Helical Minibinder Recognition of a STAS/SEC14 Domain-Containing Protein

A helix-borne tryptophan, with a methionine beside it, marks the site considered here on a STAS/SEC14 domain-containing protein from Bacteroidota. The binder is a helical miniprotein of 90 residues. All structures and binding outcomes described are computed predictions, and none comes from an assay.

Target sequence: MIKIIENAPDNVAAFEAVNEVTSDDFEQVVFPHVKEVVAKYDELNYLLVLNTALSDFSAGAWMQDALLGLKNISEWNRVAIVTDDETIIGFTDMFSKMMPGTFRGFKKSLYDEAMNWAAGK

Starting binder: ETATERIKKFTKEVFESGVYDVKATHEAAKKLAKKLVNNPEEAEKLMDEKYNMLMKAAEEYADLESESTKRLLVTQLIWLLIMAVDKYQQ

Backbone model:
Amino acid sequence: MIKIIENAPDNVAAFEAVNEVTSDDFEQVVFPHVKEVVAKYDELNYLLVLNTALSDFSAGAWMQDALLGLKNISEWNRVAIVTDDETIIGFTDMFSKMMPGTFRGFKKSLYDEAMNWAAGK
Amino acid sequence: ETATERIKKFTKEVFESGVYDVKATHEAAKKLAKKLVNNPEEAEKLMDEKYNMLMKAAEEYADLESESTKRLLVTQLIWLLIMAVDKYQQ
């Protein structure tokens, strides 16, 4: 399940992943909210808190994550992945060297720092 | 058929197959990128360099045999394809 983080800065598309994450979570929650933020700000600042494991992402969820990348290739600015999984943090930081925009992994204890950074503060 | 439409089709085929062969996905993604760009040799070089970086990180930080790691890597290879096409399509 993906939930919108409602108290996030208006220029950040912020989400929390809990339990199983599916294709419907992307279609019903992530894509519409990202579209709204991009329409307002002409750039995509994105934050995802992982309160679940990568094994809880369905194959459809992974496909939709890739399609999110494709749909917004010109708008990516700052992407924060908040997790205590060191594997995910390492991959996120390596991935930043390959992509437009800047991708960073943050430990959960640094959530406020991650949100401020994603917002450009 | 646009580059975006071909990449979308490739993405769907990878995940619908249920097979997460990371090396085969990289080779297929390179083949597609080379058809879509103005600089196919540069795109292939970039994709191979970044693939090697990803695999080194995966060996250091993850269990390469796990299904969740394979899904993560395949997803990152598709993002790599998207980036390479965007860069060299000009």
């Amino acid at each position: 399940m993906i939930k919108i983080i409602e108290n996030a800065p208006d220029n950040v598309a912020a989400f929390e992943a809990v339990n199983e994450v599916t294709s419907d979570d992307f279609e019903q929650v992530v894509f519409p909210h990202v579209k709204e933020v991009v329409a307002k700000y002409d750039e995509l600042n994105y934050l995802l808190v992982l309160n679940t494991a990568l094994s809880d992402f369905s194959a459809g969820a992974w496909m939709q994550d890739a399609l999110l990348g494709l749909k917004n290739i010109s708008e990516w600015n700052r992407v924060a992945i908040v997790t205590d999984d060191e594997t995910i943090i390492g991959f996120t930081d390596m991935f930043s060297k390959m992509m437009p925009g800047t991708f960073r992994g943050f430990k959960k204890s640094l959530y406020d720092e991650a949100m401020n950074w994603a917002a450009g503060k | 058929e646009t580059a975006t439409e071909r990449i979308k089709k490739f993405t769907k085929e990878v995940f619908e197959s249920g097979v997460y062969d990371v090396k085969a996905t990289h080779e297929a993604a390179k083949k597609l990128a080379k058809k879509l760009v103005n600089n196919p040799e540069e795109a292939e070089k970039l994709m191979d360099e970044k693939y090697n970086m990803l695999m080194k990180a995966a060996e250091e930080y993850a269990d390469l045999e796990s299904e969740s790691t394979k899904r993560l890597l395949v997803t990152q290879l598709i993002w790599l394809l998207i980036m390479a096409v965007d860069k060299y399509q000009q």

The binder meets the target through its first, third and fourth helices. Each step makes substitutions in the current lead, initially the starting binder, and is judged against it.

Step 1. Thr75→Pro alters a fourth-helix residue resting on target Trp62 and Ala66. Should it be made, recognition is predicted to deteriorate. No reliable binding arrangement emerges, probably because proline, lacking a backbone amide hydrogen, disturbs the helix. The lead stands.

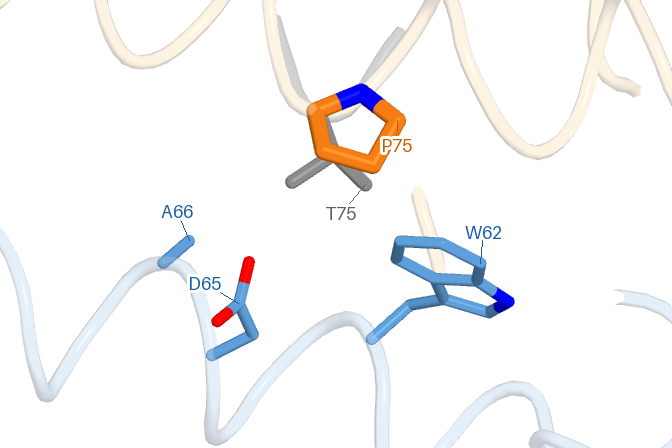
Thr75→Pro near target Trp62, Asp65 and Ala66, with the old side chain gray, the new one orange and target residues blue. Throughout, dashed lines are the polar contacts of just the one model drawn; the discussion ignores those that don't recur across predictions.

Step 2. Phe15→Leu + Leu54→Trp changes a first-helix contact with target Trp62 and Met63 and a third-helix contact with target Met98. When the pair is introduced, predicted binding weakens. The complex cannot be modelled with confidence, and the lost ring or the added bulk could be responsible. Neither substitution is kept.

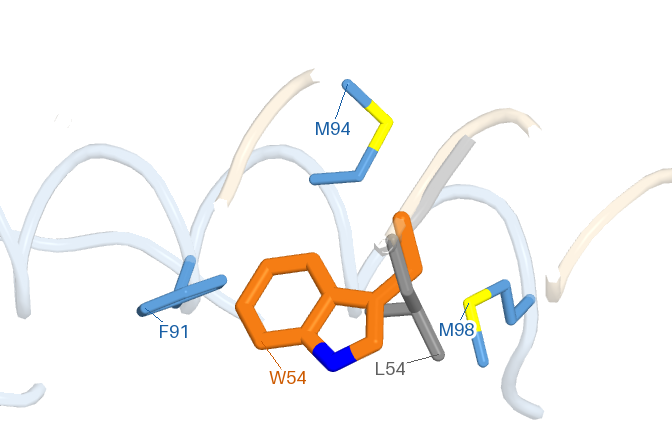
Leu54→Trp, overlaid on the earlier pose, near target Phe91, Met94 and Met98.

Step 3. Leu54→Phe changes that contact with target Met98 on its own. Following this substitution, the target is expected to be bound less well. Again no dependable pose is found, suggesting insufficient room for an aromatic ring. Leucine stays.

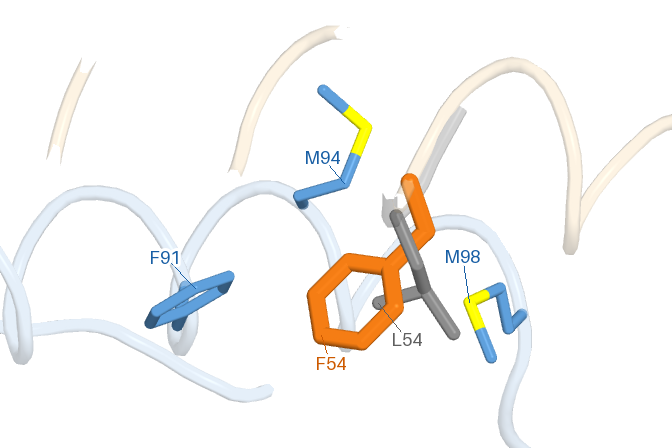
Leu54→Phe, overlaid on the earlier pose, beside target Phe91, Met94 and Met98.

Step 4. Ala62→Val enlarges a binder loop residue touching target Phe91. For predicted binding, it is of little consequence. Valine also reaches target Thr87, and binder Lys8 settles against target Leu67, but these additions apparently contribute little. The lead is unchanged.

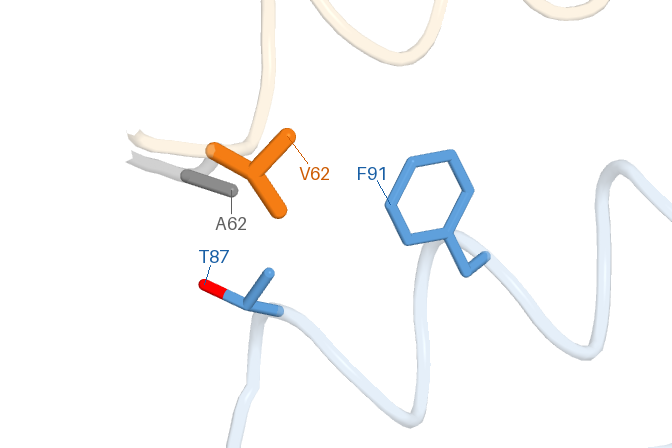
Ala62→Val with target Thr87 and Phe91.

Step 5. Lys8→Glu reverses the charge of a first-helix residue that only grazes target Leu67 and Leu70. Should it be made, recognition is predicted to improve. Glutamate lies against Leu67. Its negative charge may better suit nearby target Lys71, although no salt bridge appears. This variant becomes the current lead.

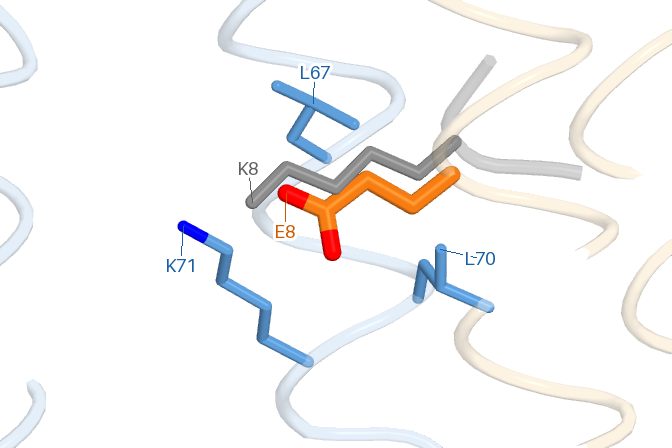
Lys8→Glu with target Leu67, Leu70 and Lys71.

Step 6. Leu54→Val shortens a side chain that, in the new lead, touches target Phe91. When it is introduced, predicted binding is essentially unchanged. Valine contacts target Met94 instead, so the position seems to accept a smaller aliphatic group more readily than a ring. Leucine is retained.

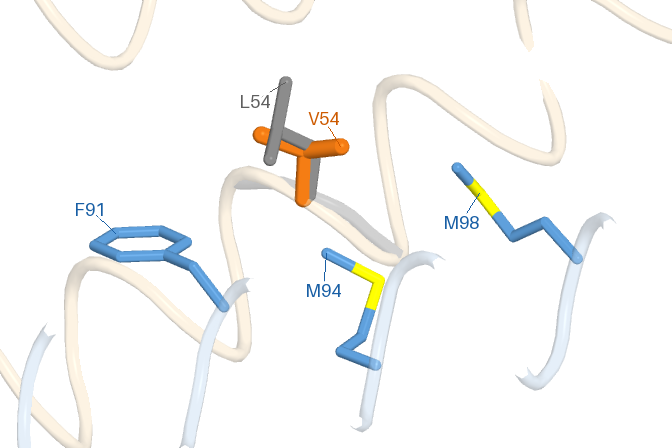
Leu54→Val among target Phe91, Met94 and Met98.

Step 7. Thr4→Phe replaces a contact with target Leu70 near the start of the first helix. Following this substitution, the target is expected to be bound about as well as before. The ring touches Leu70 and target Lys71, perhaps too peripherally to matter. It is not adopted.

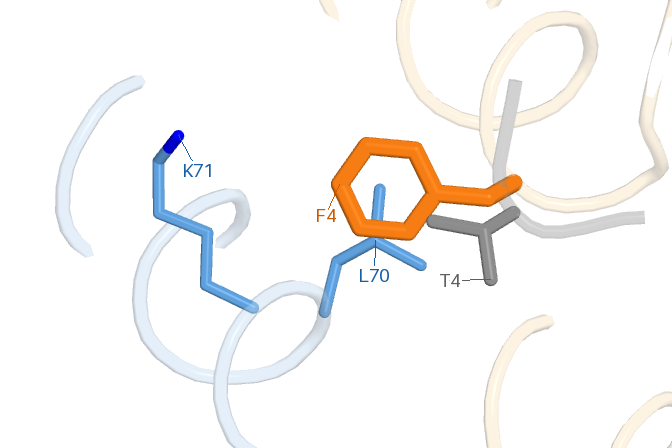
Thr4→Phe with target Leu70 and Lys71.

Step 8. Ile7→Thr + Glu8→Val alters neighbours that lie on target Leu70 and Leu67, respectively. For predicted binding, the pair is harmful. The binder takes a different pose, with both new residues against target Phe91. Reduced nonpolar surface at position 7 or lost charge at position 8 could explain the shift. The lead stands.

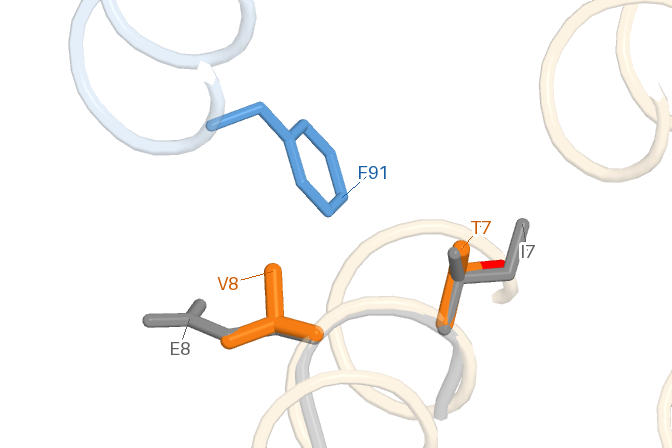
Ile7→Thr + Glu8→Val near target Phe91, with the old binder overlaid on the new pose.

Step 9. Thr4→Trp + Trp79→Lys changes the contact with target Leu70 and a fourth-helix indole that hydrogen-bonds to target Asp65 amid Gly69, Trp76, Phe95 and Phe103. Should both be made, recognition is predicted to continue much as before. Binder Trp4 stays on Leu70, while Lys79 touches Phe95 and forms a salt bridge with Asp65. The ion pair may offset lost aromatic packing, though Trp4 could also compensate. Neither is carried forward.

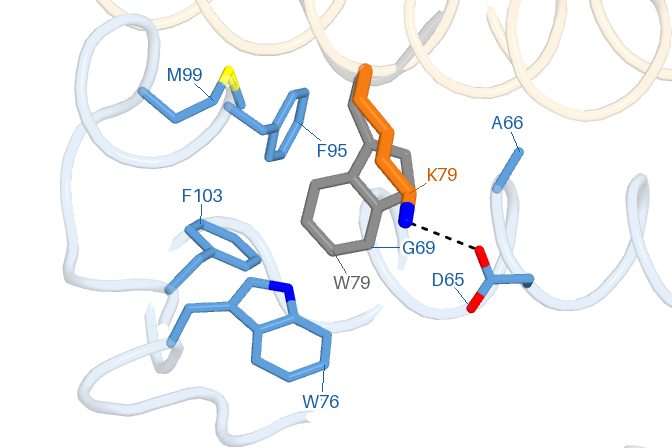
Trp79→Lys with target Asp65, Gly69, Trp76, Phe95 and Phe103.

Step 10. Ile7→Gly removes a side chain resting on target Leu70. When it is introduced, predicted binding weakens sharply. No credible pose remains, plausibly because glycine both gives up the hydrophobic contact and loosens the helix. Isoleucine stays.

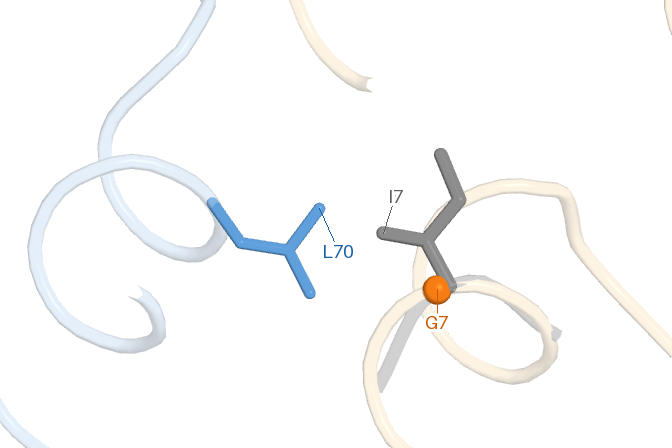
Ile7→Gly, overlaid on the earlier pose, beside target Leu70.

Step 11. Thr11→Ile + Ser68→Asp changes a first-helix contact with target Leu67 and a fourth-helix contact with target Ser55. Following these substitutions, the target is expected to be bound far better. Binder Ile11 spans target Ala66, Leu67 and Leu70, and Asp68 touches target Leu54 and Ser55. Binder Ile82 gains target Gly69, while Gln76 leaves target Phe95. Exchanging a hydroxyl for hydrocarbon should suit the leucine-rich patch, but the credit cannot be divided between the substitutions. Both enter the current lead.

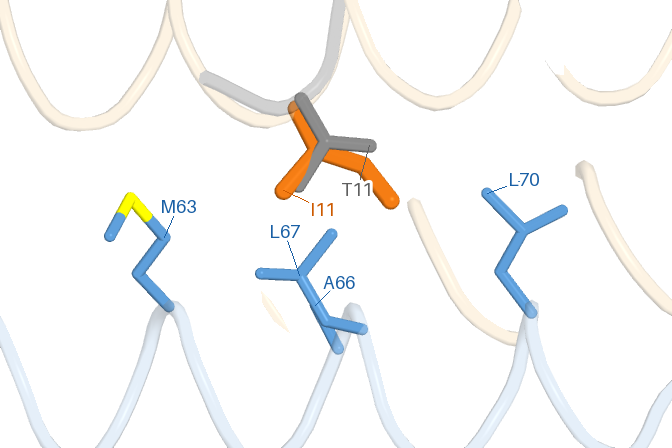
Thr11→Ile with target Met63, Ala66, Leu67 and Leu70.

Step 12. Phe15→Trp enlarges the ring lying on target Trp62 and Met63. For predicted binding, it is severely harmful. The indole keeps both partners and some contacts form elsewhere, but binder Arg71 loses target Ala59, Ile78 loses target Ala66, and Trp79 loses its hydrogen bond to target Asp65. The larger ring may displace the fourth helix. Phenylalanine is retained.

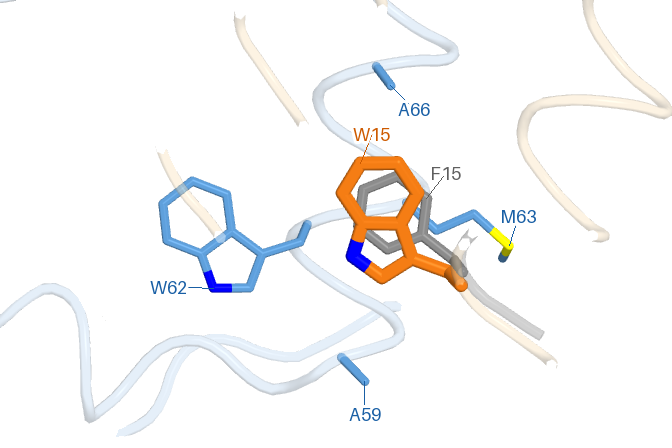
Phe15→Trp with target Ala59, Trp62, Met63 and Ala66.

Step 13. Thr75→Met + Ile78→Trp enlarges fourth-helix residues touching target Trp62 and Ala66, respectively. Should both be made, recognition is predicted to deteriorate greatly. The binder cannot be placed reliably. Crowding between closely apposed helices is a likely cause, though either substitution might be responsible. The lead stands.

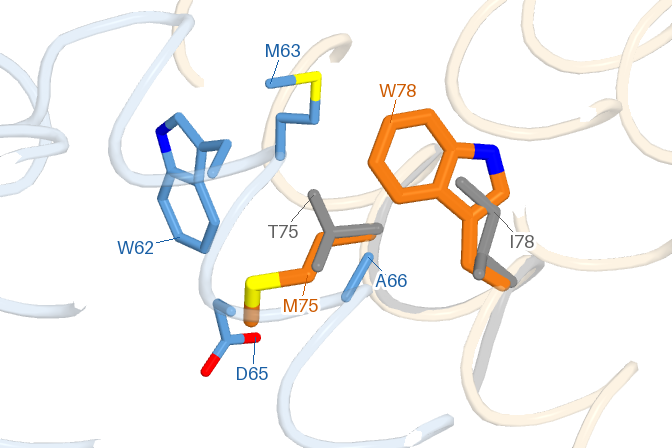
Thr75→Met + Ile78→Trp, overlaid on the earlier pose, near target Trp62, Met63, Asp65 and Ala66.

Step 14. Ile11→Tyr replaces the side chain spanning target Ala66, Leu67 and Leu70. When it is introduced, predicted binding is much weaker. No trustworthy arrangement results, suggesting that a space accommodating threonine or isoleucine cannot take a long phenolic group. Isoleucine stays.

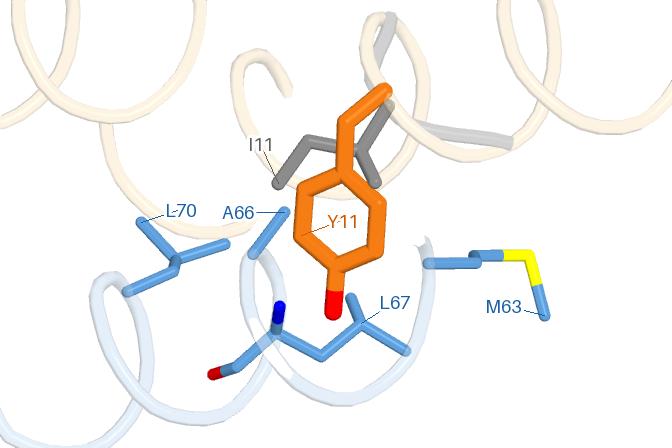
Ile11→Tyr, overlaid on the earlier pose, among target Met63, Ala66, Leu67 and Leu70.

Step 15. Lys50→Met removes the charge from a third-helix residue lying on target Met98. Following this substitution, the target is expected to be bound better. Methionine contacts target Met94, Phe95 and Met98, and binder Gln76 regains Phe95. A flexible, uncharged chain probably suits this oily surface better than an ammonium group, which is costly to bury. This variant becomes the current lead.

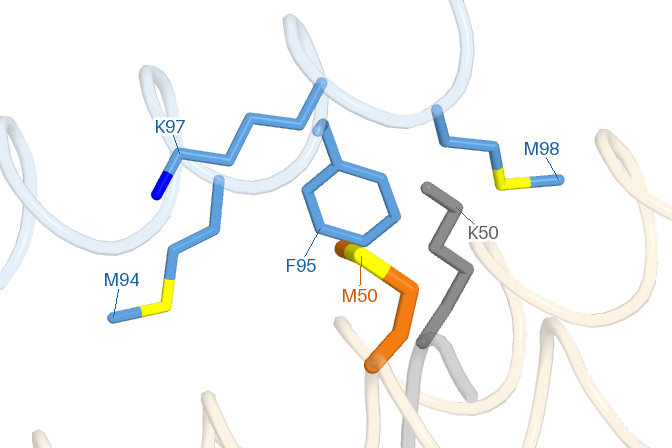
Lys50→Met with target Met94, Phe95, Lys97 and Met98.

Step 16. Ile7→Phe + Tyr61→Trp changes the contact with target Leu70 and a third-helix residue that touches target Thr87 and hydrogen-bonds to it through the backbone. For predicted binding, the pair is very damaging. The modelled complex is too uncertain to interpret, and either larger side chain might obstruct the fit. Neither is kept.

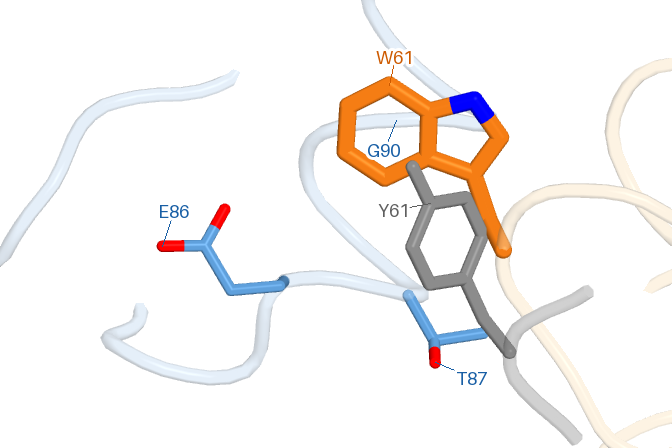
Tyr61→Trp near target Glu86, Thr87 and Gly90.

Step 17. Trp79→Tyr replaces the indole that hydrogen-bonds to target Asp65 and touches Gly69, Trp76, Phe95 and Phe103. Should it be made, recognition is predicted to deteriorate markedly. Tyrosine hydrogen-bonds to the side chain and backbone of Asp65 and keeps Gly69, but loses the aromatic partners. Third-helix contacts also shift, with binder Met50 leaving target Met94. Lost packing alone is an incomplete explanation, since the Lys79 variant of step 9 was tolerated, perhaps because it kept Phe95 and added a salt bridge. Tryptophan is retained.

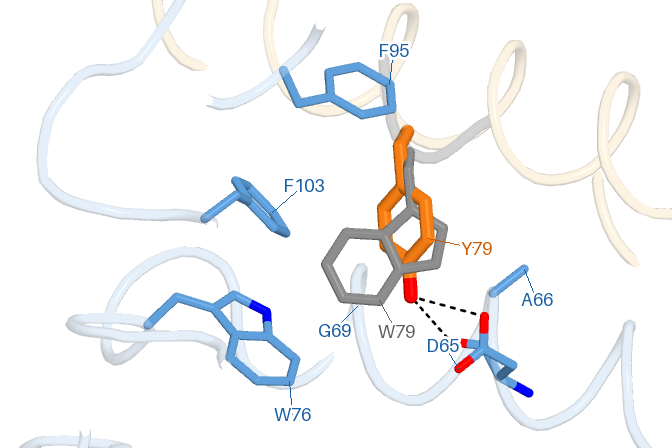
Trp79→Tyr with target Asp65, Gly69, Trp76, Phe95 and Phe103.

The best design is the lead from step 15, carrying Lys8→Glu + Thr11→Ile + Lys50→Met + Ser68→Asp. It has a confidently modelled interface and is predicted to bind far better than the starting binder.

Final binder: ETATERIEKFIKEVFESGVYDVKATHEAAKKLAKKLVNNPEEAEKLMDEMYNMLMKAAEEYADLESEDTKRLLVTQLIWLLIMAVDKYQQ

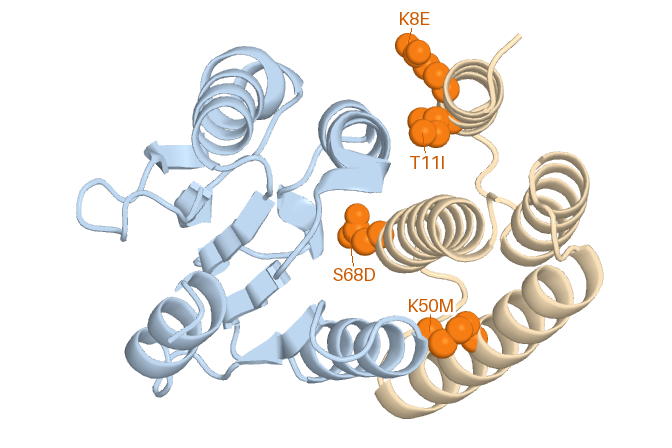
The whole final complex, with the target pale blue, the binder pale orange and side chains that differ from the start as orange spheres.

Against this target, the predictions favor closely fitted nonpolar side chains. On the binder's first helix, these are Ile7 against target Leu70, Ile11 across Ala66, Leu67 and Leu70, and Phe15 on Trp62 and Met63. Glutamate is preferred to lysine at position 8. On the third helix, they favor Met50 against target Met94, Phe95 and Met98, with leucine or valine at position 54. On the fourth, they favor keeping Thr75 and Ile78 against target Trp62 and Ala66, and Trp79 to pair a hydrogen bond to target Asp65 with aromatic packing. Asp68 is supported only in combination with Ile11.

Binder positions 4 and 62 appear to tolerate larger residues without benefit. The predictions argue against glycine at position 7, proline at 75, tyrosine at 79, and extra aromatic bulk at 11, 15 or 54. They also disfavor enlarging positions 75 and 78 together, or 7 and 61 together.